The target was the BRCT domain of DNA ligase from Mycobacterium leprae.

Target sequence: SVLPTCEGLTIVVTGSLAGFSRDDAKEAIVARGGKVAGSVSKKIAYVVVGDLPGYKYDKAVELGVPILNEDGFRLLLEQGPPVQQVVD

Starting nanobody, numbered sequentially along its chain: QVQLQESGGGLVQAGGSLRLSCAKSGRTLSPYDMGWFRQAPGKEREFVAAIRMSGGSTNYADSVKGRFTILRDKGMNTAYLQMNSLEPEDTAVYYCAAVILVSRAGLYRPFWGQGTQVTVSS

Predicted complex (target, then binder):
Amino acid sequence: SVLPTCEGLTIVVTGSLAGFSRDDAKEAIVARGGKVAGSVSKKIAYVVVGDLPGYKYDKAVELGVPILNEDGFRLLLEQGPPVQQVVD
Amino acid sequence: QVQLQESGGGLVQAGGSLRLSCAKSGRTLSPYDMGWFRQAPGKEREFVAAIRMSGGSTNYADSVKGRFTILRDKGMNTAYLQMNSLEPEDTAVYYCAAVILVSRAGLYRPFWGQGTQVTVSS
């Protein structure tokens, strides 16, 4: 079994990930208690951005939804939501 | 504190050119991507152009393709929007956005400039 590191989170994945097929990413999220959505809204916890991400990335920027790169996605799956630091 | 400083806006005649600049200040981390959105009176804010700061790949709204060019400097903290063949419909407040790492765990979020007015007269 896996830890429920994505419990209560709805996540959008956009673009191509080097280490995950589209189905693998969805399965990884669902296995950890998360949901996968096809569109970006303010209710989305994270948008995971791979290569060539298209308009969903633009929407995440517009709405201020937090963004994870692939390394951040792996850490989310393993350890749960990251702690935000103030970048100075 | 991340701050984005926009410059280069102003009044220009139709067919003219302007170059917008957006510099990220006081930082050790480079933005992931930088770009511009614009908002005309009575309209929603719309995407204009973006550049991936590490690889330099670009993306443009259809309405500006062929007329606008987004560029970055080698320091990867400044983006430029070269706007050519300007039309009155390009009149808007142009907002710089930067997607910046806020956690070593790969978390990014957008930061916004205050906007700069571009007015294209006929």
């Amino acid at each position: 079994s896996v830890l429920p590191t994505c419990e209560g989170l709805t996540i959008v994945v956009t673009g191509s990930l080097a280490g995950f097929s589209r189905d693998d990413a969805k399965e990884a999220i669902v296995a950890r208690g998360g949901k996968v959505a096809g569109s970006v809204s303010k209710k989305i916890a994270y948008v995971v951005v791979g290569d060539l991400p298209g308009y969903k990335y633009d929407k995440a920027v517009e709405l201020g939804v937090p963004i994870l790169n692939e390394d951040g996605f792996r850490l989310l799956l393993e350890q749960g939501p990251p702690v935000q630091q103030v970048v100075d | 504190q991340v701050q984005l400083q926009e410059s280069g806006g102003g009044l220009v005649q139709a067919g003219g050119s302007l170059r917008l600049s957006c510099a990220k200040s006081g930082r050790t981390l480079s933005p992931y991507d930088m770009g511009w959105f614009r908002q005309a009176p009575g309209k929603e804010r719309e995407f204009v152009a973006a550049i991936r700061m590490s690889g330099g790949s670009t993306n443009y709204a259809d309405s500006v393709k062929g007329r606008f060019t987004i560029l970055r400097d080698k320091g990867m903290n400044t983006a430029y929007l070269q706007m050519n063949s300007l039309e009155p419909e390009d009149t808007a407040v142009y907002y710089c956005a930067a997607v910046i790492l806020v956690s070593r765990a790969g978390l990014y979020r957008p930061f916004w400039g205050q906007g700069t007015q571009v007015t294209v007269s006929s």

All structures were computer models, and the effects on binding were predicted by scoring them rather than measured.

## Trial 1: N59H/V99I/S103R

In the starting binder, Asn59 of CDR2 grazed target Asp58. In CDR3, Val99 rested on target Tyr57, and Ser103 hydrogen-bonded to the backbone of target Val83.

Predicted binding was stronger, and this variant became the running best. In a shifted pose, His59 lay against target Pro53 and hydrogen-bonded to Asp58, Ile99 spanned target Tyr57 and Val61, and Arg103 had no lasting partner. The new hydrogen bond and isoleucine's extra carbon may both have helped.

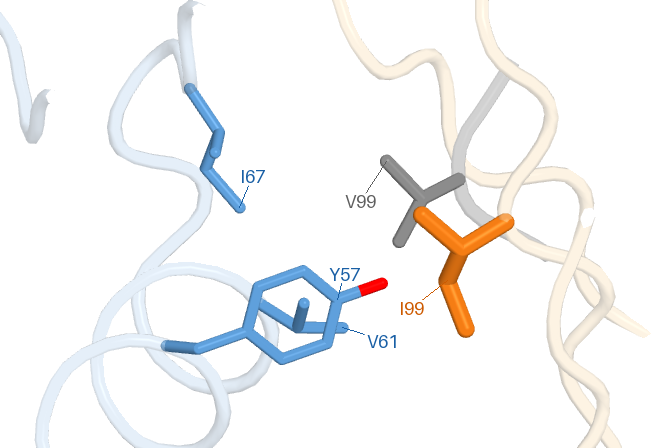
V99I (old side chain gray, new orange) is shown with target Tyr57, Val61 and Ile67 (blue). Only one of the repeated predictions is pictured each time, with dashes for its possible hydrogen bonds; some don't hold up in repeat predictions, and the text doesn't count them.

## Trial 2: R104D/G106N/Y108F/R109P

Binder Gly106 and Tyr108 made backbone hydrogen bonds with target Asn69 and Ile67, respectively, while Arg104 and Arg109 brushed target Leu75 and Val87.

The variant was far inferior by the score and had no reliable pose. Losing glycine's flexibility while adding a rigid proline may have disrupted the backbone pairing.

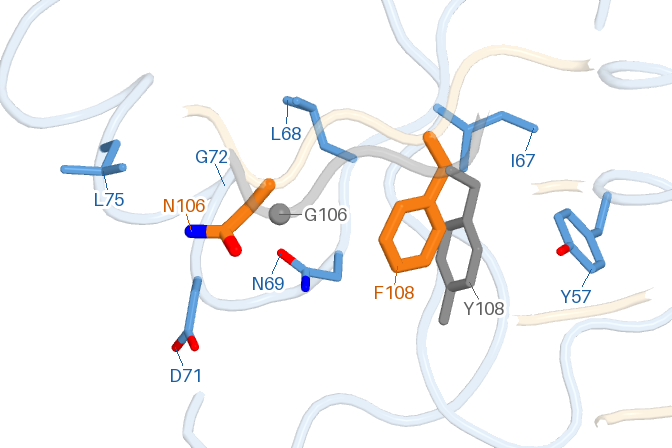
Y108F and G106N appear with target Ile67, Leu68 and Asn69.

## Trial 3: H59N/I99L/L107I/R109E

Binder His59 hydrogen-bonded to target Asp58, Ile99 covered target Tyr57 and Val61, Leu107 met target Leu68, and Arg109 skimmed target Val87.

These edits were predicted to diminish binding greatly. The binder could not be placed with confidence, so no contacts explained the loss.

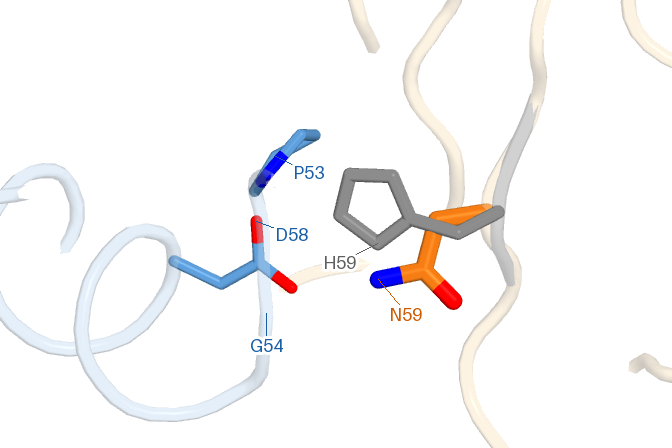
H59N is overlaid on the earlier pose, near target Pro53 and Asp58.

## Trial 4: A105L/G106T

Binder Ala105 lightly touched target Leu68, Gly72 and Leu75, and Gly106 paired with the backbone of target Asn69.

Predicted binding became much weaker, and the pose was uncertain. Threonine branches close to the backbone and may have resisted a loop shape that glycine allowed, although the added leucine could also have contributed.

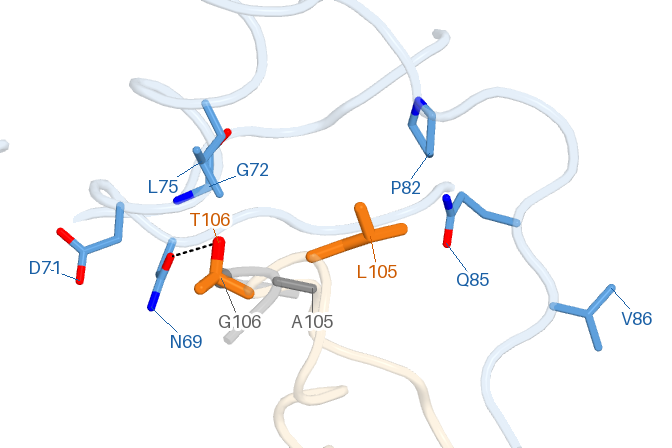
G106T and A105L are shown with target Asn69, Gly72 and Leu75.

## Trial 5: R52H/V102A/R104M/L107R

Binder Leu107 leaned on target Leu68. Arg52 grazed target Asp51 and Pro53, Arg104 grazed target Leu75, and the binder's Val102 had no regular partner.

By the score, this variant was far inferior. No dependable pose emerged, but placing arginine's charge beside the target's nonpolar Leu68 was one possible cost.

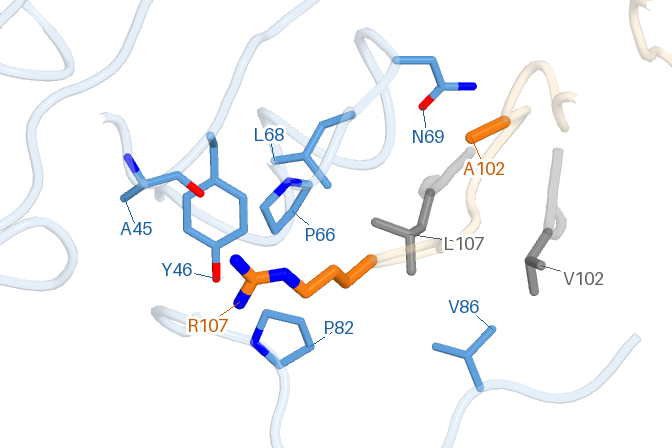
L107R and V102A are overlaid on the earlier pose, with target Tyr46, Leu68 and Pro82.

## Trial 6: H59N/R109E

Binder His59 lay against target Pro53 and Asp58, hydrogen-bonding to the latter, whereas Arg109 only just reached target Val87.

The pair was predicted to diminish binding sharply. The pose moved, and Asn59 kept the hydrogen bond but lost the packing, suggesting that histidine's ring offered more than a polar contact. The charge reversal at binder position 109 could also have mattered.

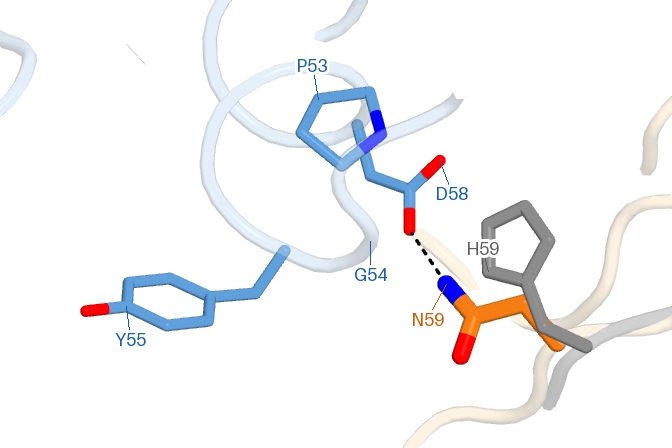
H59N appears beside target Pro53, Tyr55 and Asp58.

## Trial 7: R52K/I99L

Binder Arg52 made glancing contact with target Asp51 and Pro53, and Ile99 sat on target Tyr57 and Val61.

Predicted binding was far weaker. Leu99 additionally reached target Ile67 and Arg104 gained contacts, but in the altered pose Lys52 had no steady partner, Phe47 lost target Glu62, and Tyr108 no longer packed against target Ile67. The new contacts apparently failed to repay those losses.

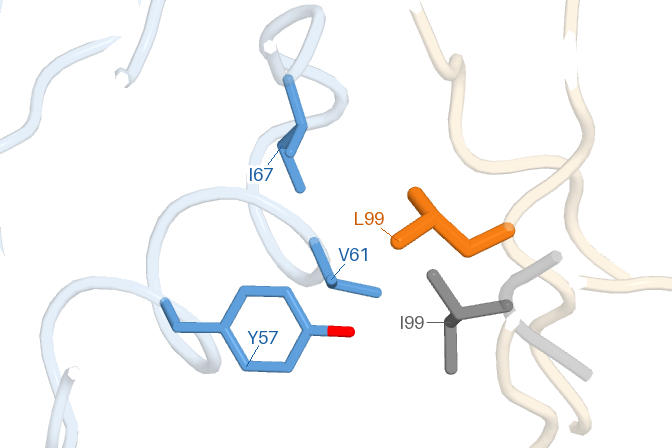
I99L is shown with target Tyr57, Val61 and Ile67.

## Trial 8: R104H/G106R/R109K

Binder Gly106 bonded to the backbone of target Asn69, while the two arginines skimmed target Leu75 and Val87.

The result was far inferior by the score. Arg106 kept the backbone bond and added contact with target Asp71 and Gly72. His104 and Lys109 found no stable partners, and Phe47 lost its packing against target Glu62. These contacts did not readily explain so large a drop.

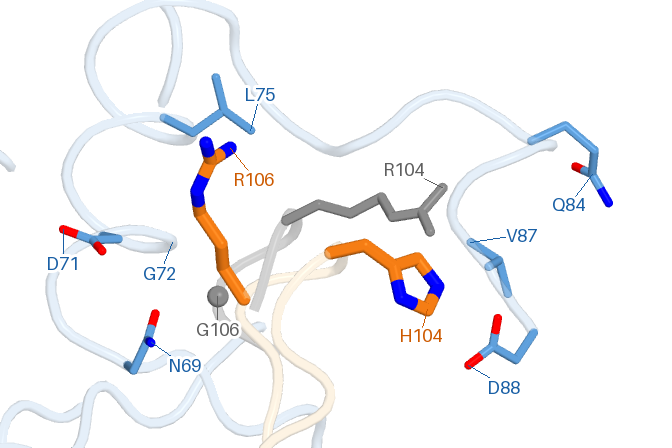
G106R and R104H appear with target Asn69, Asp71, Gly72 and Leu75.

## Trial 9: I99P/L101I/A105L/L107F

Binder Ile99 contacted target Tyr57 and Val61, Leu101 and Leu107 met target Asn69 and Leu68, and Ala105 brushed the surface around target Gly72.

Much weaker predicted binding followed, with no trustworthy pose. All the replacements were nonpolar, so shape was a likelier problem than polarity, perhaps including proline's constraint on the base of CDR3.

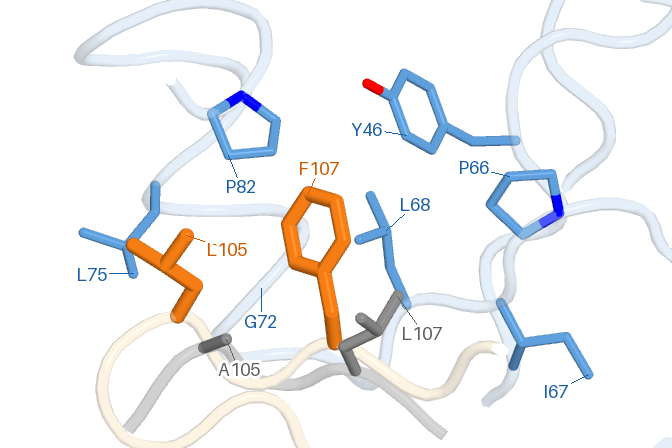
L107F and A105L are shown with target Tyr46, Leu68 and Leu75.

## Trial 10: D33T/R52S/L101F

Asp33 of the binder's CDR1 hydrogen-bonded to target Tyr57, Arg52 grazed target Asp51 and Pro53, and Leu101 rested on target Asn69.

The combination was predicted to diminish binding greatly, and its placement was unreliable. A carboxylate is a good acceptor for a tyrosine hydroxyl, so removing Asp33 may have contributed.

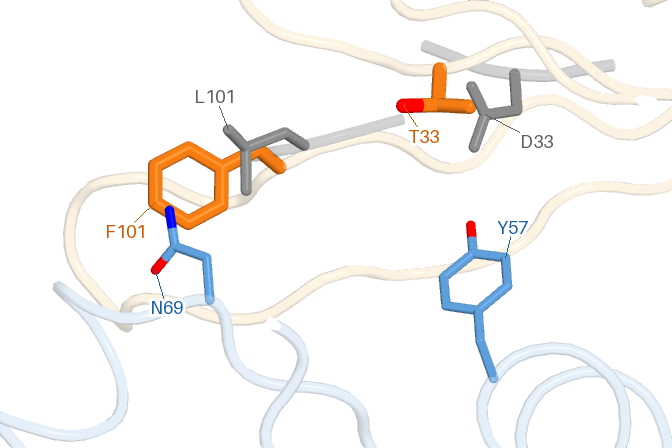
L101F and D33T appear with target Tyr57 and Asn69.

## Trial 11: R104E/G106R/Y108L

Binder Tyr108 lay across target Ile67, Leu68 and Asn69, Gly106 paired with the same stretch of backbone, and Arg104 brushed target Leu75.

This variant was far inferior by the score and lacked a convincing pose. Leucine may have been a poor substitute for tyrosine's broad ring, though that edit was not tested alone.

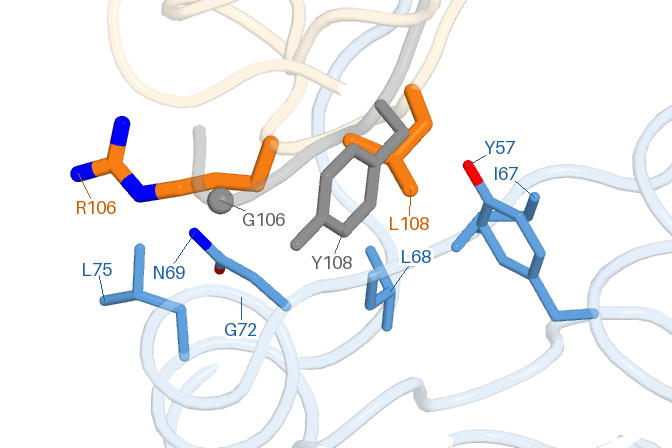
Y108L and G106R are shown with target Ile67, Leu68 and Asn69.

## Trial 12: R52K/I99Y/L101D

Binder Ile99 bridged target Tyr57 and Val61, Leu101 touched target Asn69, and Arg52 skimmed target Asp51 and Pro53.

Predicted binding was weaker. Tyr99 hydrogen-bonded to the backbone of target Ala60 and Val65, Lys52 met target Tyr57, and Asp101 had no steady contact. As the pose shifted, the binder's framework residues Phe37 and Phe47 lost contacts with the target helix, which may have outweighed the gains.

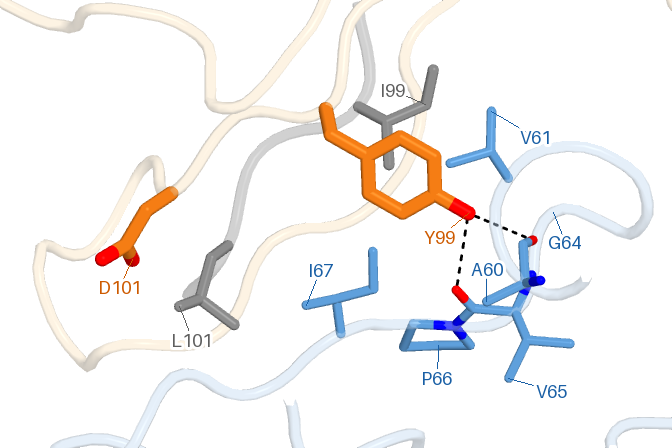
I99Y and L101D appear with target Ala60, Val61 and Val65, the old binder overlaid on the new pose.

## Trial 13: I99Y/L107I/Y108F/R109L

Binder Ile99 rested on target Tyr57 and Val61, Leu107 and Tyr108 lined target Ile67 to Asn69, and Arg109 grazed target Val87.

Together, the edits were predicted to diminish binding substantially. Most contacts survived and Leu109 settled against target Val87, but Phe108 lacked contact with target Leu68, and binder Phe47 and His59 lost some packing. A looser fit was a possible, though incomplete, explanation.

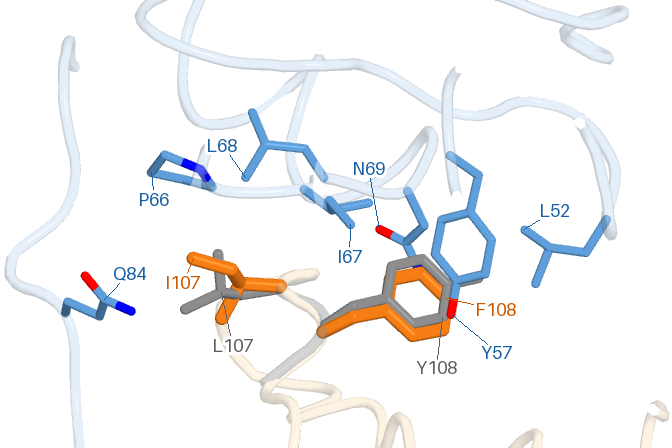
Y108F and L107I are shown with target Tyr57, Ile67, Leu68 and Asn69.

## Trial 14: I99F/L101S/L107V

Binder Ile99 covered target Tyr57 and Val61, while Leu101 and Leu107 lay against target Asn69 and Leu68.

Predicted binding was much weaker, and the pose remained unresolved. Enlarging one side chain while shrinking two others may have spoiled the fit of CDR3.

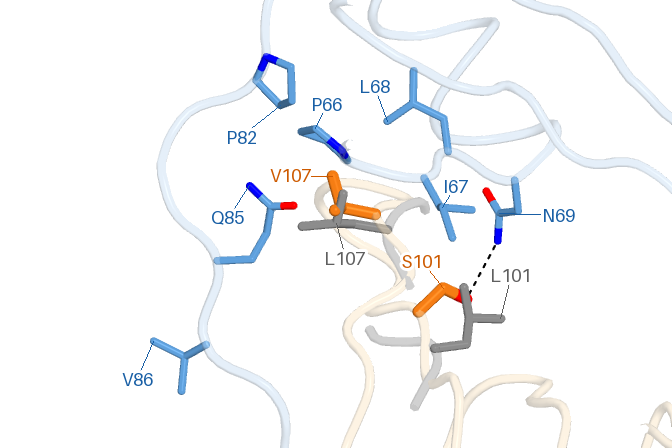
L107V and L101S appear with target Leu68, Asn69 and Pro82.

## Trial 15: G55D/V102I/A105M/L107Q

Binder Gly55 and Val102 had no consistent partners, Ala105 brushed target Leu68, Gly72 and Leu75, and Leu107 contacted target Leu68.

Superior by the score, this variant became the running best. Met105 reached target Pro82, Gln107 preserved the contact with target Leu68, Ile102 grazed target Val87, and Asp55 made no steady contact. Flexible, unbranched methionine may have suited the nonpolar proline ring, but no single edit could be credited.

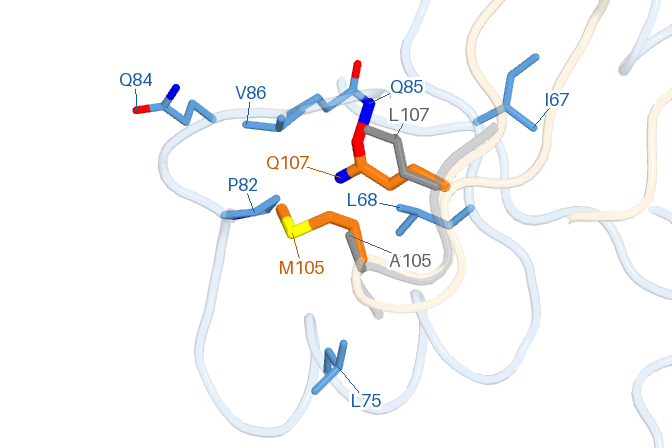
L107Q and A105M are shown with target Leu68, Leu75 and Pro82.

## Trial 16: R52Y/R109Q

In the new running best, binder Arg52 rested on target Pro53, and Arg109 lightly touched target Val87.

The pair was predicted to boost binding and was carried forward. Tyr52 fitted against target Pro53 and Tyr57 and hydrogen-bonded to Asp58, while Gln109 had no lasting contact. Binder His59 and Tyr108 also reached target Tyr55 and Tyr57, respectively. Tyrosine probably suited this mixed patch by offering both a ring for packing and a hydroxyl for the carboxylate, though R109Q may have contributed.

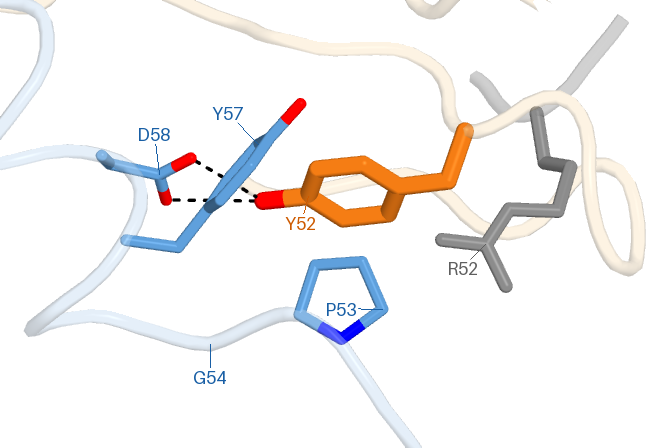
R52Y appears with target Pro53, Tyr57 and Asp58.

## Trial 17: Y52R/S54R/I99M/Y108F

Binder Tyr52 engaged target Pro53, Tyr57 and Asp58, and Ser54 grazed target Pro53. Ile99 covered target Tyr57 and Val61, and Tyr108 spanned target Tyr57 and Ile67 to Asn69.

Predicted binding was far weaker. Arg52 only skimmed the target, Arg54 had no steady partner, and Phe108 lost target Tyr57, while Met99 kept isoleucine's contacts. Reduced packing around target Tyr57 and the lost bond to target Asp58 were plausible causes.

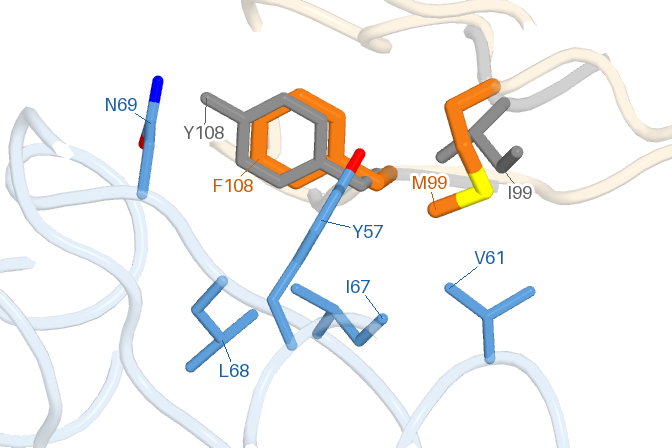
Y108F and I99M are shown with target Tyr57, Val61 and Ile67.

## The resulting design

The overall best came from trial 16 and combined N59H/V99I/S103R, G55D/V102I/A105M/L107Q and R52Y/R109Q. Its predicted binding was far stronger than that of the starting design, and its interface was modelled with confidence.

Final sequence: QVQLQESGGGLVQAGGSLRLSCAKSGRTLSPYDMGWFRQAPGKEREFVAAIYMSDGSTHYADSVKGRFTILRDKGMNTAYLQMNSLEPEDTAVYYCAAIILIRRMGQYQPFWGQGTQVTVSS

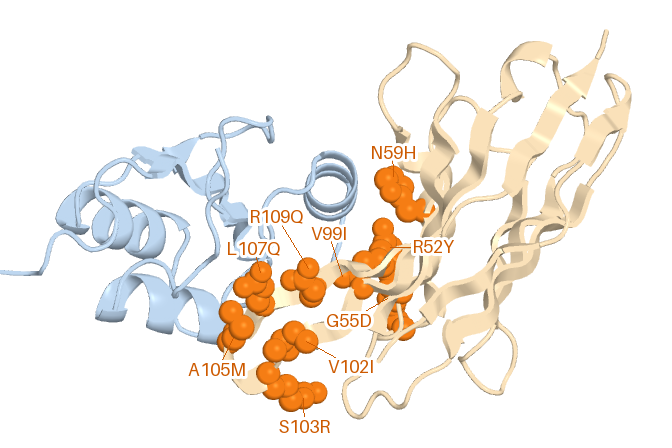
The final complex shows the target in pale blue, the binder in pale orange and the changed side chains as orange spheres.

## What the predictions favored

The predictions favored a binder that covered two neighboring target surfaces. Around the target helix bearing Tyr57, Asp58 and Val61, they preferred rings able to hydrogen-bond at binder positions 52 and 59 (tyrosine and histidine) and a compact, nonpolar isoleucine at 99. Binder Asp33 supplied a hydrogen bond to target Tyr57, while framework residues Phe37, Arg45, Phe47 and Trp112 lined the helix.

Along target Ile67 to Asn69, they favored backbone pairing through binder Gly106 and Tyr108, with leucine or glutamine between them against target Leu68. Methionine at binder position 105 was accommodated nearby.

The edits to avoid were replacements of binder Asp33, Tyr52, His59, Ile99, Leu101, Arg104, Gly106 or Tyr108. Every variant that replaced one was inferior by the score, even with a similar side chain, although each also carried other edits that could have shared the blame.